# A Helical Minibinder on a Truncated Hemoglobin

The surface covered by this binder was mostly helical, with a cluster of hydrophobic side chains beside a long helix that mixed polar, charged and nonpolar groups. It belonged to the group 3 truncated hemoglobin ctb from Alphaproteobacteria.

Target sequence: MIIKNPPSPHSNMPAITESMIKELVYNFYEEVRNDDLIGNIFEKIIDGNWDEHLSRMCDFWSSIILSTARYKGQPLLKHLNIPNLNQEHFLRWLHIFEKHAYNIFPKDVALSFVHKAYRIANNLMLGIEFHNKNLNLL

The 77-residue binder laid two helices and their connecting loop against that surface.

Starting sequence: MSPKLKKLYKRLRKIQKQLRKLMRRAMRNNNRQIFGGDTEKNNRAYQKELAEILAEFDVLRAKINSVMRKIRKEEAQ

Predicted starting complex, target first:
Amino acid sequence: MIIKNPPSPHSNMPAITESMIKELVYNFYEEVRNDDLIGNIFEKIIDGNWDEHLSRMCDFWSSIILSTARYKGQPLLKHLNIPNLNQEHFLRWLHIFEKHAYNIFPKDVALSFVHKAYRIANNLMLGIEFHNKNLNLL
Amino acid sequence: MSPKLKKLYKRLRKIQKQLRKLMRRAMRNNNRQIFGGDTEKNNRAYQKELAEILAEFDVLRAKINSVMRKIRKEEAQ
């Protein structure tokens, strides 16, 4: 179950900043939390601690894009604790992410974020599917 | 529980422990892919490790199924 990645970004992109990451994360999650398919999933997990969650997501993207190493979590493990995640959920998440990235940033900067998001979503979906297929052996 | 059945469950638990370790290895490979640079070298390393993990899961699945068949036979007697 793999979603085809968009094309890779160009090599001479503008420098990405912490402020750019924060803007994307905050705008993206505002729509996510109100989404009729995935919003309830995030509300249940976050349980009112949205400020902490948004800070962690800024650290997550900073670690990926800027190599800051501030995020110390285990993304696949956290997703394995969410029941009934499937491809439809990840596709909705990617759609919202892509929309906000292209709305906020020039195309090359947005593509950099979107390419990483697709890689992450594909990786997580494969891991979840694999784990679920083998769980009955435990 | 018979001594034979006790041995079979002990073997099952050992193989299941190996399966849990392999699932953790898959999680580490996933984490490396998420946070690693998007280079051809890193992508190749991720794919190679994933293929090795999948092959080992097939082996462990076969072993678990074999032990489970023996357990079911022993319990039916």
């Amino acid at each position: 179950m793999i979603i085809k990645n968009p094309p890779s970004p160009h090599s001479n992109m503008p420098a990405i900043t912490e402020s750019m990451i924060k803007e994307l994360v905050y705008n993206f999650y505002e729509e996510v939390r109100n989404d009729d398919l995935i919003g309830n999933i995030f509300e249940k997990i976050i349980d009112g601690n949205w400020d902490e969650h948004l800070s962690r997501m800024c650290d997550f993207w900073s670690s990926i894009i800027l190599s800051t190493a501030r995020y110390k979590g285990q993304p696949l493990l956290k997703h394995l604790n969410i029941p009934n995640l499937n491809q439809e959920h990840f596709l909705r998440w990617l759609h919202i992410f892509e929309k906000h990235a292209y709305n906020i940033f020039p195309k090359d900067v947005a593509l950099s974020f979107v390419h990483k998001a697709y890689r992450i979503a594909n990786n997580l979906m494969l891991g979840i599917e694999f784990h679920n297929k083998n769980l009955n052996l435990l | 529980m018979s001594p034979k059945l006790k041995k079979l469950y002990k073997r099952l638990r050992k193989i299941q422990k190996q399966l849990r370790k392999l699932m953790r290895r898959a999680m580490r490979n996933n984490n490396r892919q998420i946070f690693g640079g998007d280079t051809e070298k890193n992508n190749r390393a991720y794919q190679k490790e994933l293929a090795e993990i999948l092959a080992e899961f097939d082996v462990l699945r076969a072993k678990i199924n074999s032990v489970m068949r023996k357990i079911r036979k022993e319990e039916a007697q």

However plausible they seem, all structures and binding effects here were computed, not measured. Each candidate carried substitutions in the best design so far, which we will call the template, and was compared with it.

## The hydrophobic cluster and the target's Phe130

The first candidate carried Phe35→Tyr, at the end of the binder's first helix, where phenylalanine nestled among the target's Phe60, Ser63, Ile64, Tyr71 and Pro75. The predicted effect was neutral, and the template stayed. Tyrosine kept only Tyr71 of those partners and hydrogen-bonded to the backbone of the target's Gly73, so the new bond may have offset the lost packing.

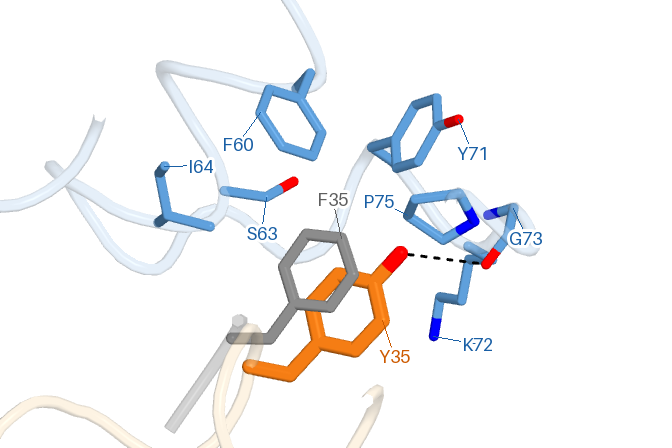
Phe35→Tyr, with the old side chain gray, the new one orange, and target residues including Phe60, Tyr71 and Gly73 blue. Dashes in these pictures mark polar contacts in a single prediction; some don't hold up in repeat predictions, and the text doesn't count them.

Leu54→Tyr changed a residue on the second helix that rested against the target's Phe130. This candidate outperformed the template in silico and replaced it. Tyr54 still met Phe130, now joined by the binder's Ile53. The binder's Met23 and Phe57 also reached the target's Asn134 and Leu137, respectively, while its Ile34 lost the target's Ile64. The broader ring perhaps seated this helix more snugly.

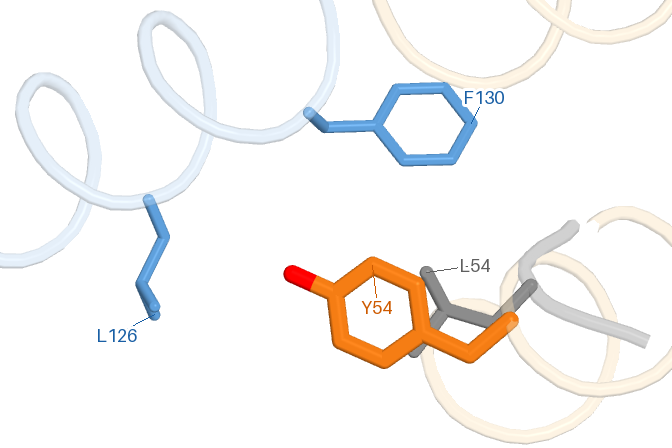
Leu54→Tyr beside the target's Leu126 and Phe130.

## Around the loop and along the second helix

Gln33→Glu and Gly36→Glu came together. The backbone of Gln33, late in the first helix, hydrogen-bonded to the target's Arg119, which Gly36 in the loop only grazed. The predicted effect was strongly negative, and no reliable binding arrangement emerged. Acids near an arginine can look attractive, but the cost of shedding their water, or the loss of glycine's flexibility, may have outweighed any attraction.

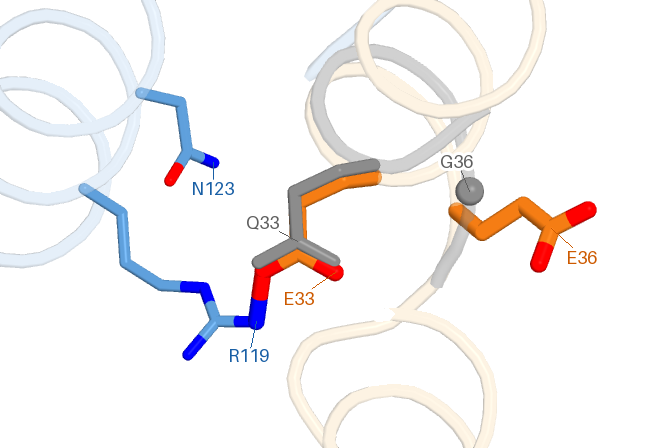
Gln33→Glu and Gly36→Glu with the target's Arg119 and Asn123.

The next candidate combined Phe35→Tyr with Tyr54→Arg. In the template, Phe35 touched the target's Phe60, Ile64, Tyr71 and Pro75, and Tyr54 lay on its Phe130. The pair underperformed badly in silico, leaving the binder's placement uncertain. Since Tyr35 had been tolerated earlier, suspicion fell on trading a ring for a charge at position 54, although that substitution was never tested alone.

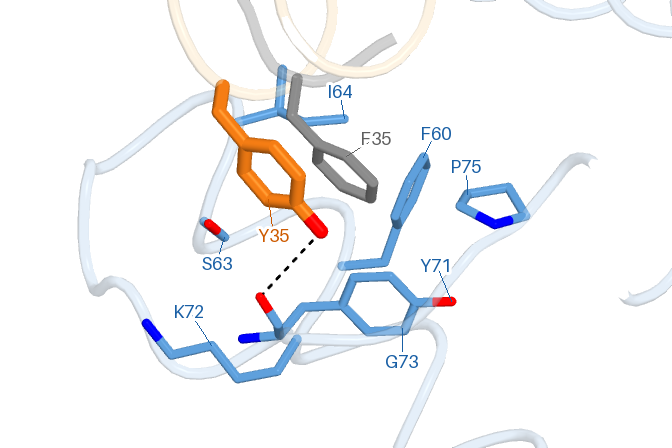
Phe35→Tyr among the target's Phe60, Ile64, Tyr71 and Pro75.

Phe35→Tyr was also paired with Arg61→Tyr, altering both the ring in the hydrophobic cluster and a second-helix arginine that leaned on the target's Leu137. The result was a large negative predicted effect, with no trustworthy model of the complex. Losing the arginine was a plausible cause, but the two substitutions could also have acted together.

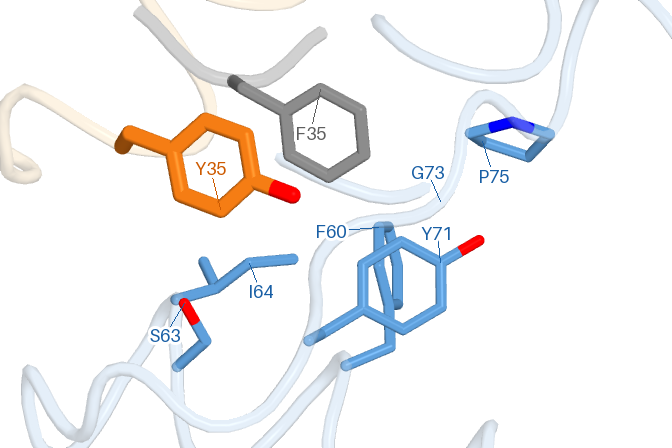
Phe35→Tyr with the target's Phe60, Ser63, Tyr71 and Gly73.

Gln33→Ser and Asp38→Glu changed two neighbors of the target's Arg119. Gln33 bonded to it through the backbone, while Asp38 in the loop lay against it and hydrogen-bonded to the target's His115. This candidate underperformed in silico. The binder shifted, with Ser33 bonding to the target's Lys116 and Arg119, and Glu38 forming a salt bridge to Lys116. Farther away, the binder's Gln16 lost its bond to the target's Leu137 backbone and its contact with Leu138. The new polar links apparently came at the expense of the overall fit.

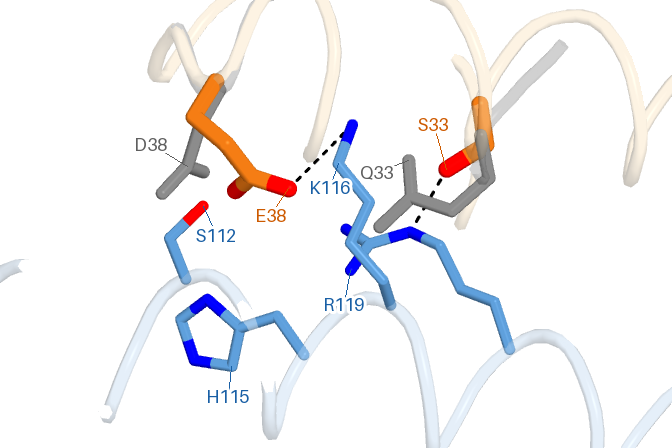
Gln33→Ser and Asp38→Glu near the target's Ser112, His115, Lys116 and Arg119, with the old binder superimposed on the new pose.

## The leucines of the target

Met27→Trp altered a first-helix residue that only brushed the target's Gln74, Leu76, Leu77 and Leu80. The predicted effect was sharply negative, and the binder could not be placed with confidence. A leucine patch generally suits a hydrophobic partner, so tryptophan's rigid double ring may have been too wide for this one.

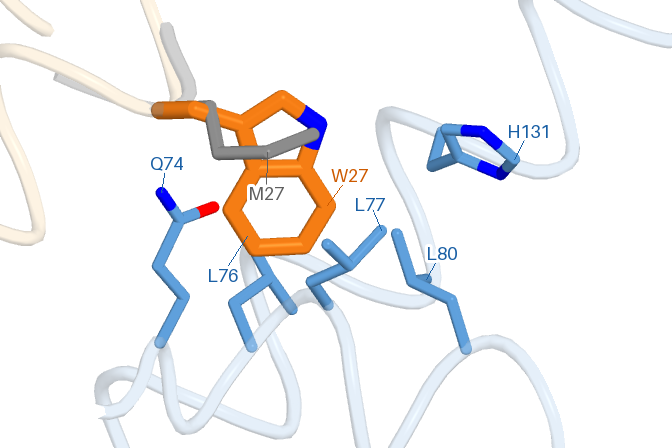
Met27→Trp, overlaid on the earlier pose, beside the target's Leu76, Leu77, Leu80 and His131.

Arg61→Ala shortened the second-helix side chain that rested on the target's Leu137. In silico, this candidate underperformed by a wide margin and gave no dependable complex. Alanine presumably could not reach the leucine, and it also removed a positive charge, though that modest contact hardly explained so large a loss.

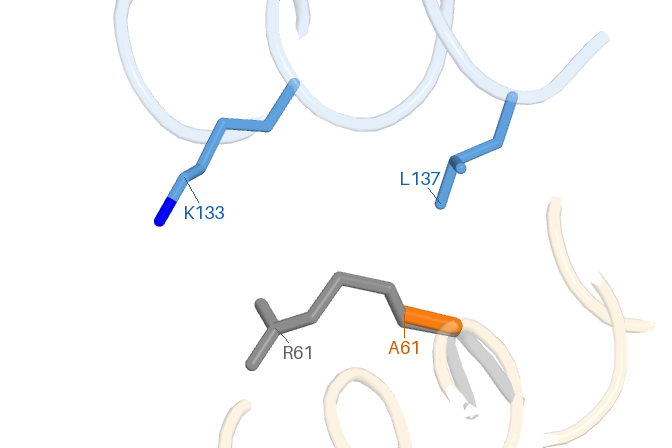
Arg61→Ala, placed on the earlier pose, with the target's Lys133 and Leu137.

## The face of the first helix

The binder's Ile34 sat against the target's Phe60, Pro75 and Asn123. With Ile34→Glu, the predicted effect was heavily negative, and no convincing bound structure appeared. The likely problem was a carboxylate in largely nonpolar surroundings, where little could replace the water it gave up.

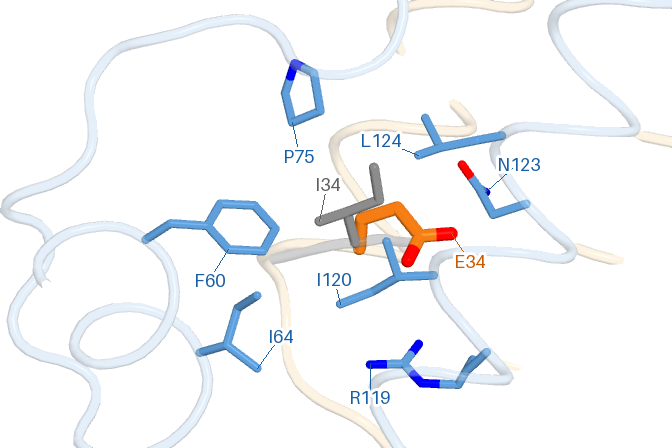
Ile34→Glu, overlaid on the earlier pose, among the target's Phe60, Pro75, Ile120 and Asn123.

Met23→Tyr replaced a side chain tucked against the target's His131, Asn134 and Leu138. The candidate underperformed severely in silico, with its position on the target unresolved. Methionine can bend to fit between neighbors, and a stiff ring probably could not follow the same path.

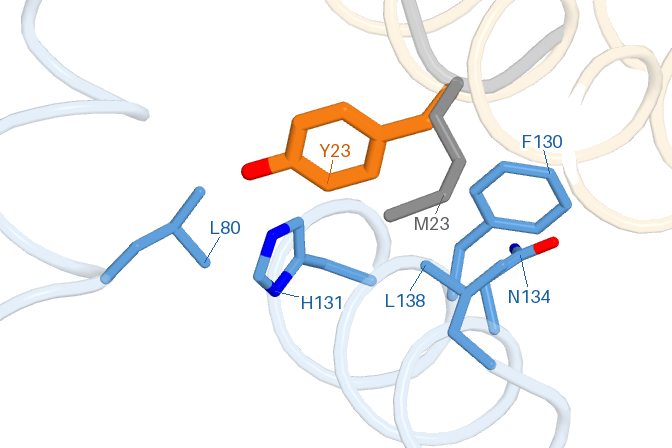
Met23→Tyr, set on the earlier pose, near the target's His131, Asn134 and Leu138.

Ile34→Val took a single carbon from the residue touching the target's Phe60, Pro75 and Asn123. A strongly negative predicted effect followed, again without a reliable complex. Together with the glutamate result, this suggested that the site needed isoleucine's reach as well as its hydrophobic character.

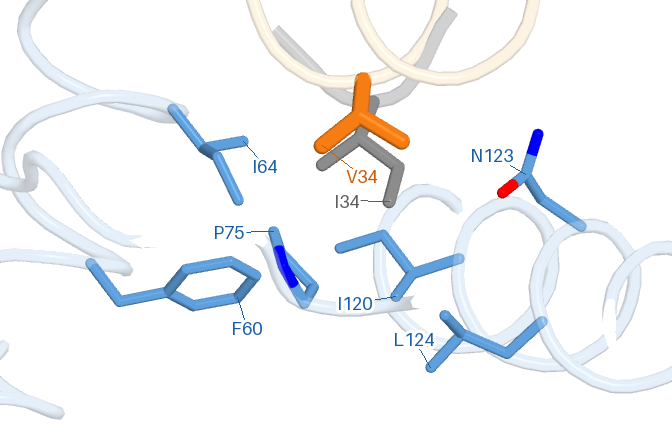
Ile34→Val, placed on the earlier pose, with the target's Phe60, Pro75, Asn123 and Leu124.

Gln33→Tyr put a ring on the residue whose backbone bonded to the target's Arg119. This candidate greatly underperformed in silico and found no well-defined seat. A backbone bond does not by itself explain a side-chain preference, but the ring may have crowded the target helix near Asn123.

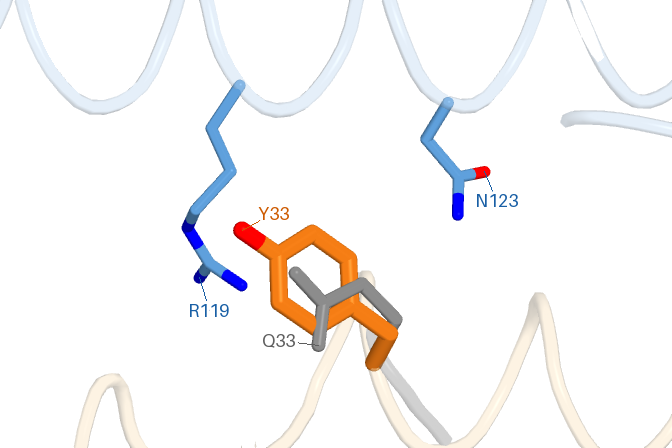
Gln33→Tyr, overlaid on the earlier pose, beside the target's Arg119 and Asn123.

Asn30→Thr changed a residue that touched the target's Leu76 and hydrogen-bonded to both the backbone and side chain of its Asn123. The predicted effect was negative. Threonine kept a bond to the Asn123 side chain and met the target's Arg119, but lost the backbone bond and Leu76 as the binder shifted. Asparagine's amide, which both donates and accepts hydrogen bonds, seemed better suited to holding the helices in register.

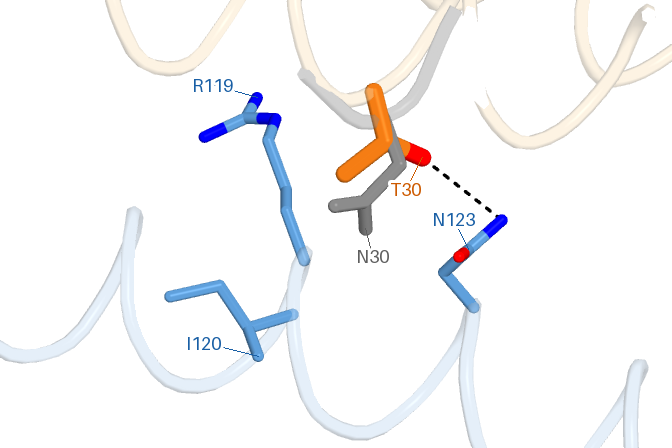
Asn30→Thr near the target's Arg119, Ile120 and Asn123, with the old binder superimposed on the new pose.

Met27→Tyr arrived with Gly36→Ala. Met27 had only skimmed the target's Gln74 and leucine patch, and Gly36 had made glancing contact with its Arg119. The predicted effect was strongly positive, and both substitutions entered the template. Tyr27 lay across the target's Leu76, Leu77 and Leu80 and hydrogen-bonded to its His131. Ala36 remained at the fringe of Arg119, to which the binder's Gln33 lost its backbone bond.

A ring slimmer than tryptophan's, tipped with a hydroxyl, plausibly suited a greasy patch with a polar edge. Alanine might also have steadied the loop, however, so the credit belonged to the pair.

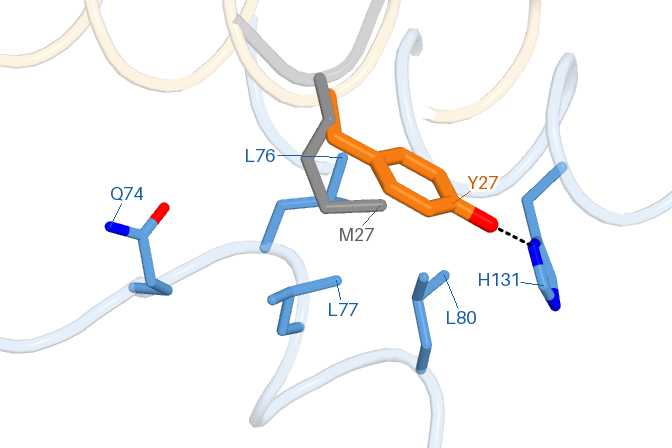
Met27→Tyr with the target's Leu76, Leu77, Leu80 and His131.

## The binder's amino terminus and the polar rim

Ser2→Asp added a charge near the binder's amino terminus, where serine had no lasting contact with the target. The candidate performed about the same in silico, and serine stayed. Aspartate found no steady partner either, which probably accounted for the indifference.

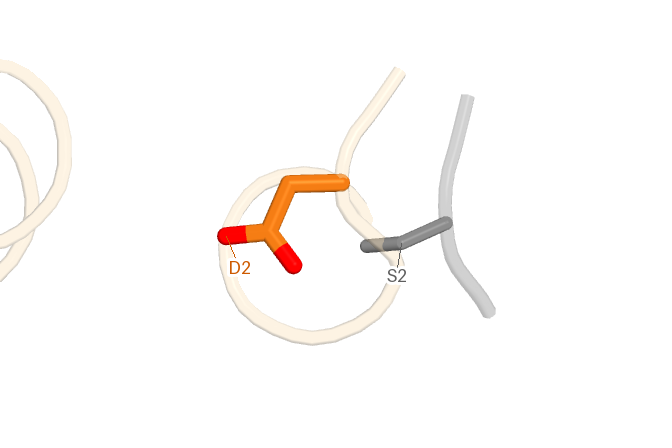
Ser2→Asp, with no target residue close enough to be drawn.

Phe57→Asn exchanged a second-helix ring that touched the target's Phe130, Lys133, Asn134 and Leu137 for a small amide. It outperformed the template in silico and was carried forward. Asn57 kept the Phe130 contact and hydrogen-bonded to Lys133 and Asn134. The binder's Arg61 gained a bond to the Lys133 backbone, despite their like charges, while its Leu19 lost touch with Leu137. This partly polar rim appeared to reward hydrogen bonds more than bulk.

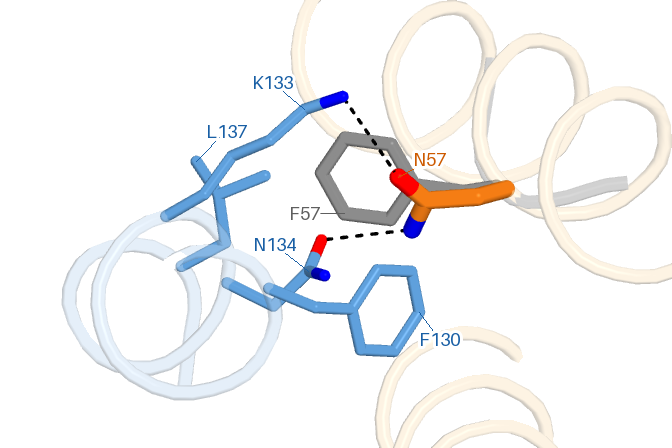
Phe57→Asn among the target's Phe130, Lys133, Asn134 and Leu137.

Arg61→Lys altered a residue that now lay against the target's Lys133 and Leu137 and bonded to its Asn134 and the Lys133 backbone. The predicted effect was neutral, so arginine remained. Lysine kept only the contact with Leu137, which the binder's Leu19 also regained. Set beside the alanine result, this suggested that length, perhaps with positive charge, mattered more than arginine's particular hydrogen bonds.

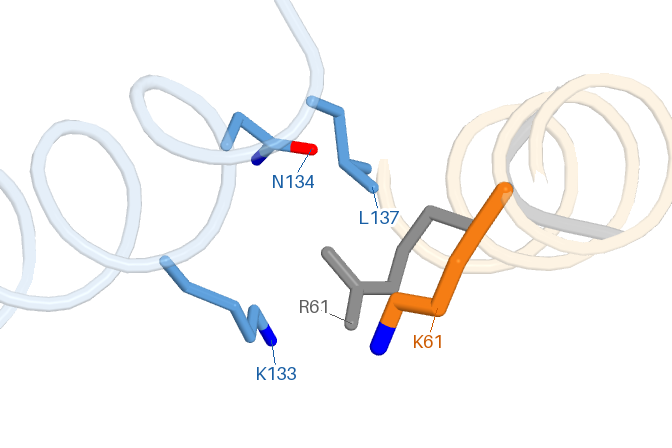
Arg61→Lys beside the target's Lys133, Asn134 and Leu137.

## The interface as a whole

The best design carried Met27→Tyr, Gly36→Ala, Leu54→Tyr and Phe57→Asn. It far outperformed the starting design in silico, and its interface was predicted with confidence.

Final sequence: MSPKLKKLYKRLRKIQKQLRKLMRRAYRNNNRQIFAGDTEKNNRAYQKELAEIYAENDVLRAKINSVMRKIRKEEAQ

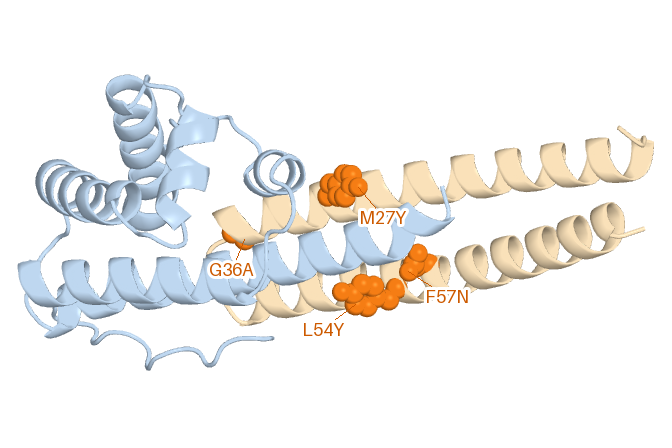
The whole final complex, with the target pale blue, the binder pale orange, and side chains that differ from the start as orange spheres.

What did this target want from a binder? On the first helix, the predictions favored closely fitted hydrophobic side chains: Ile34 and an aromatic residue at 35 against the target's Phe60 and Pro75, and a flexible Met23 beside its His131. They favored Tyr27 across the target's leucine patch, tested only together with Ala36, and the amide of Asn30 against the target's Asn123. Around the binder's loop, Gln33 and Asp38 were best left in place.

On the second helix, the predictions favored Tyr54 on the target's Phe130, a small hydrogen-bonding Asn57 facing its Lys133 and Asn134, and a long arginine or lysine at 61 reaching its Leu137.

They argued against shortening binder positions 34 or 61, charging 34, or placing threonine at 30, tryptophan at 27, or tyrosine at 23 or 33. Paired glutamates at 33 and 36 were also disfavored, as were Arg54 and Tyr61 when each accompanied Tyr35. Overall, predicted binding was best when each side chain matched the shape and polarity of the small patch it faced.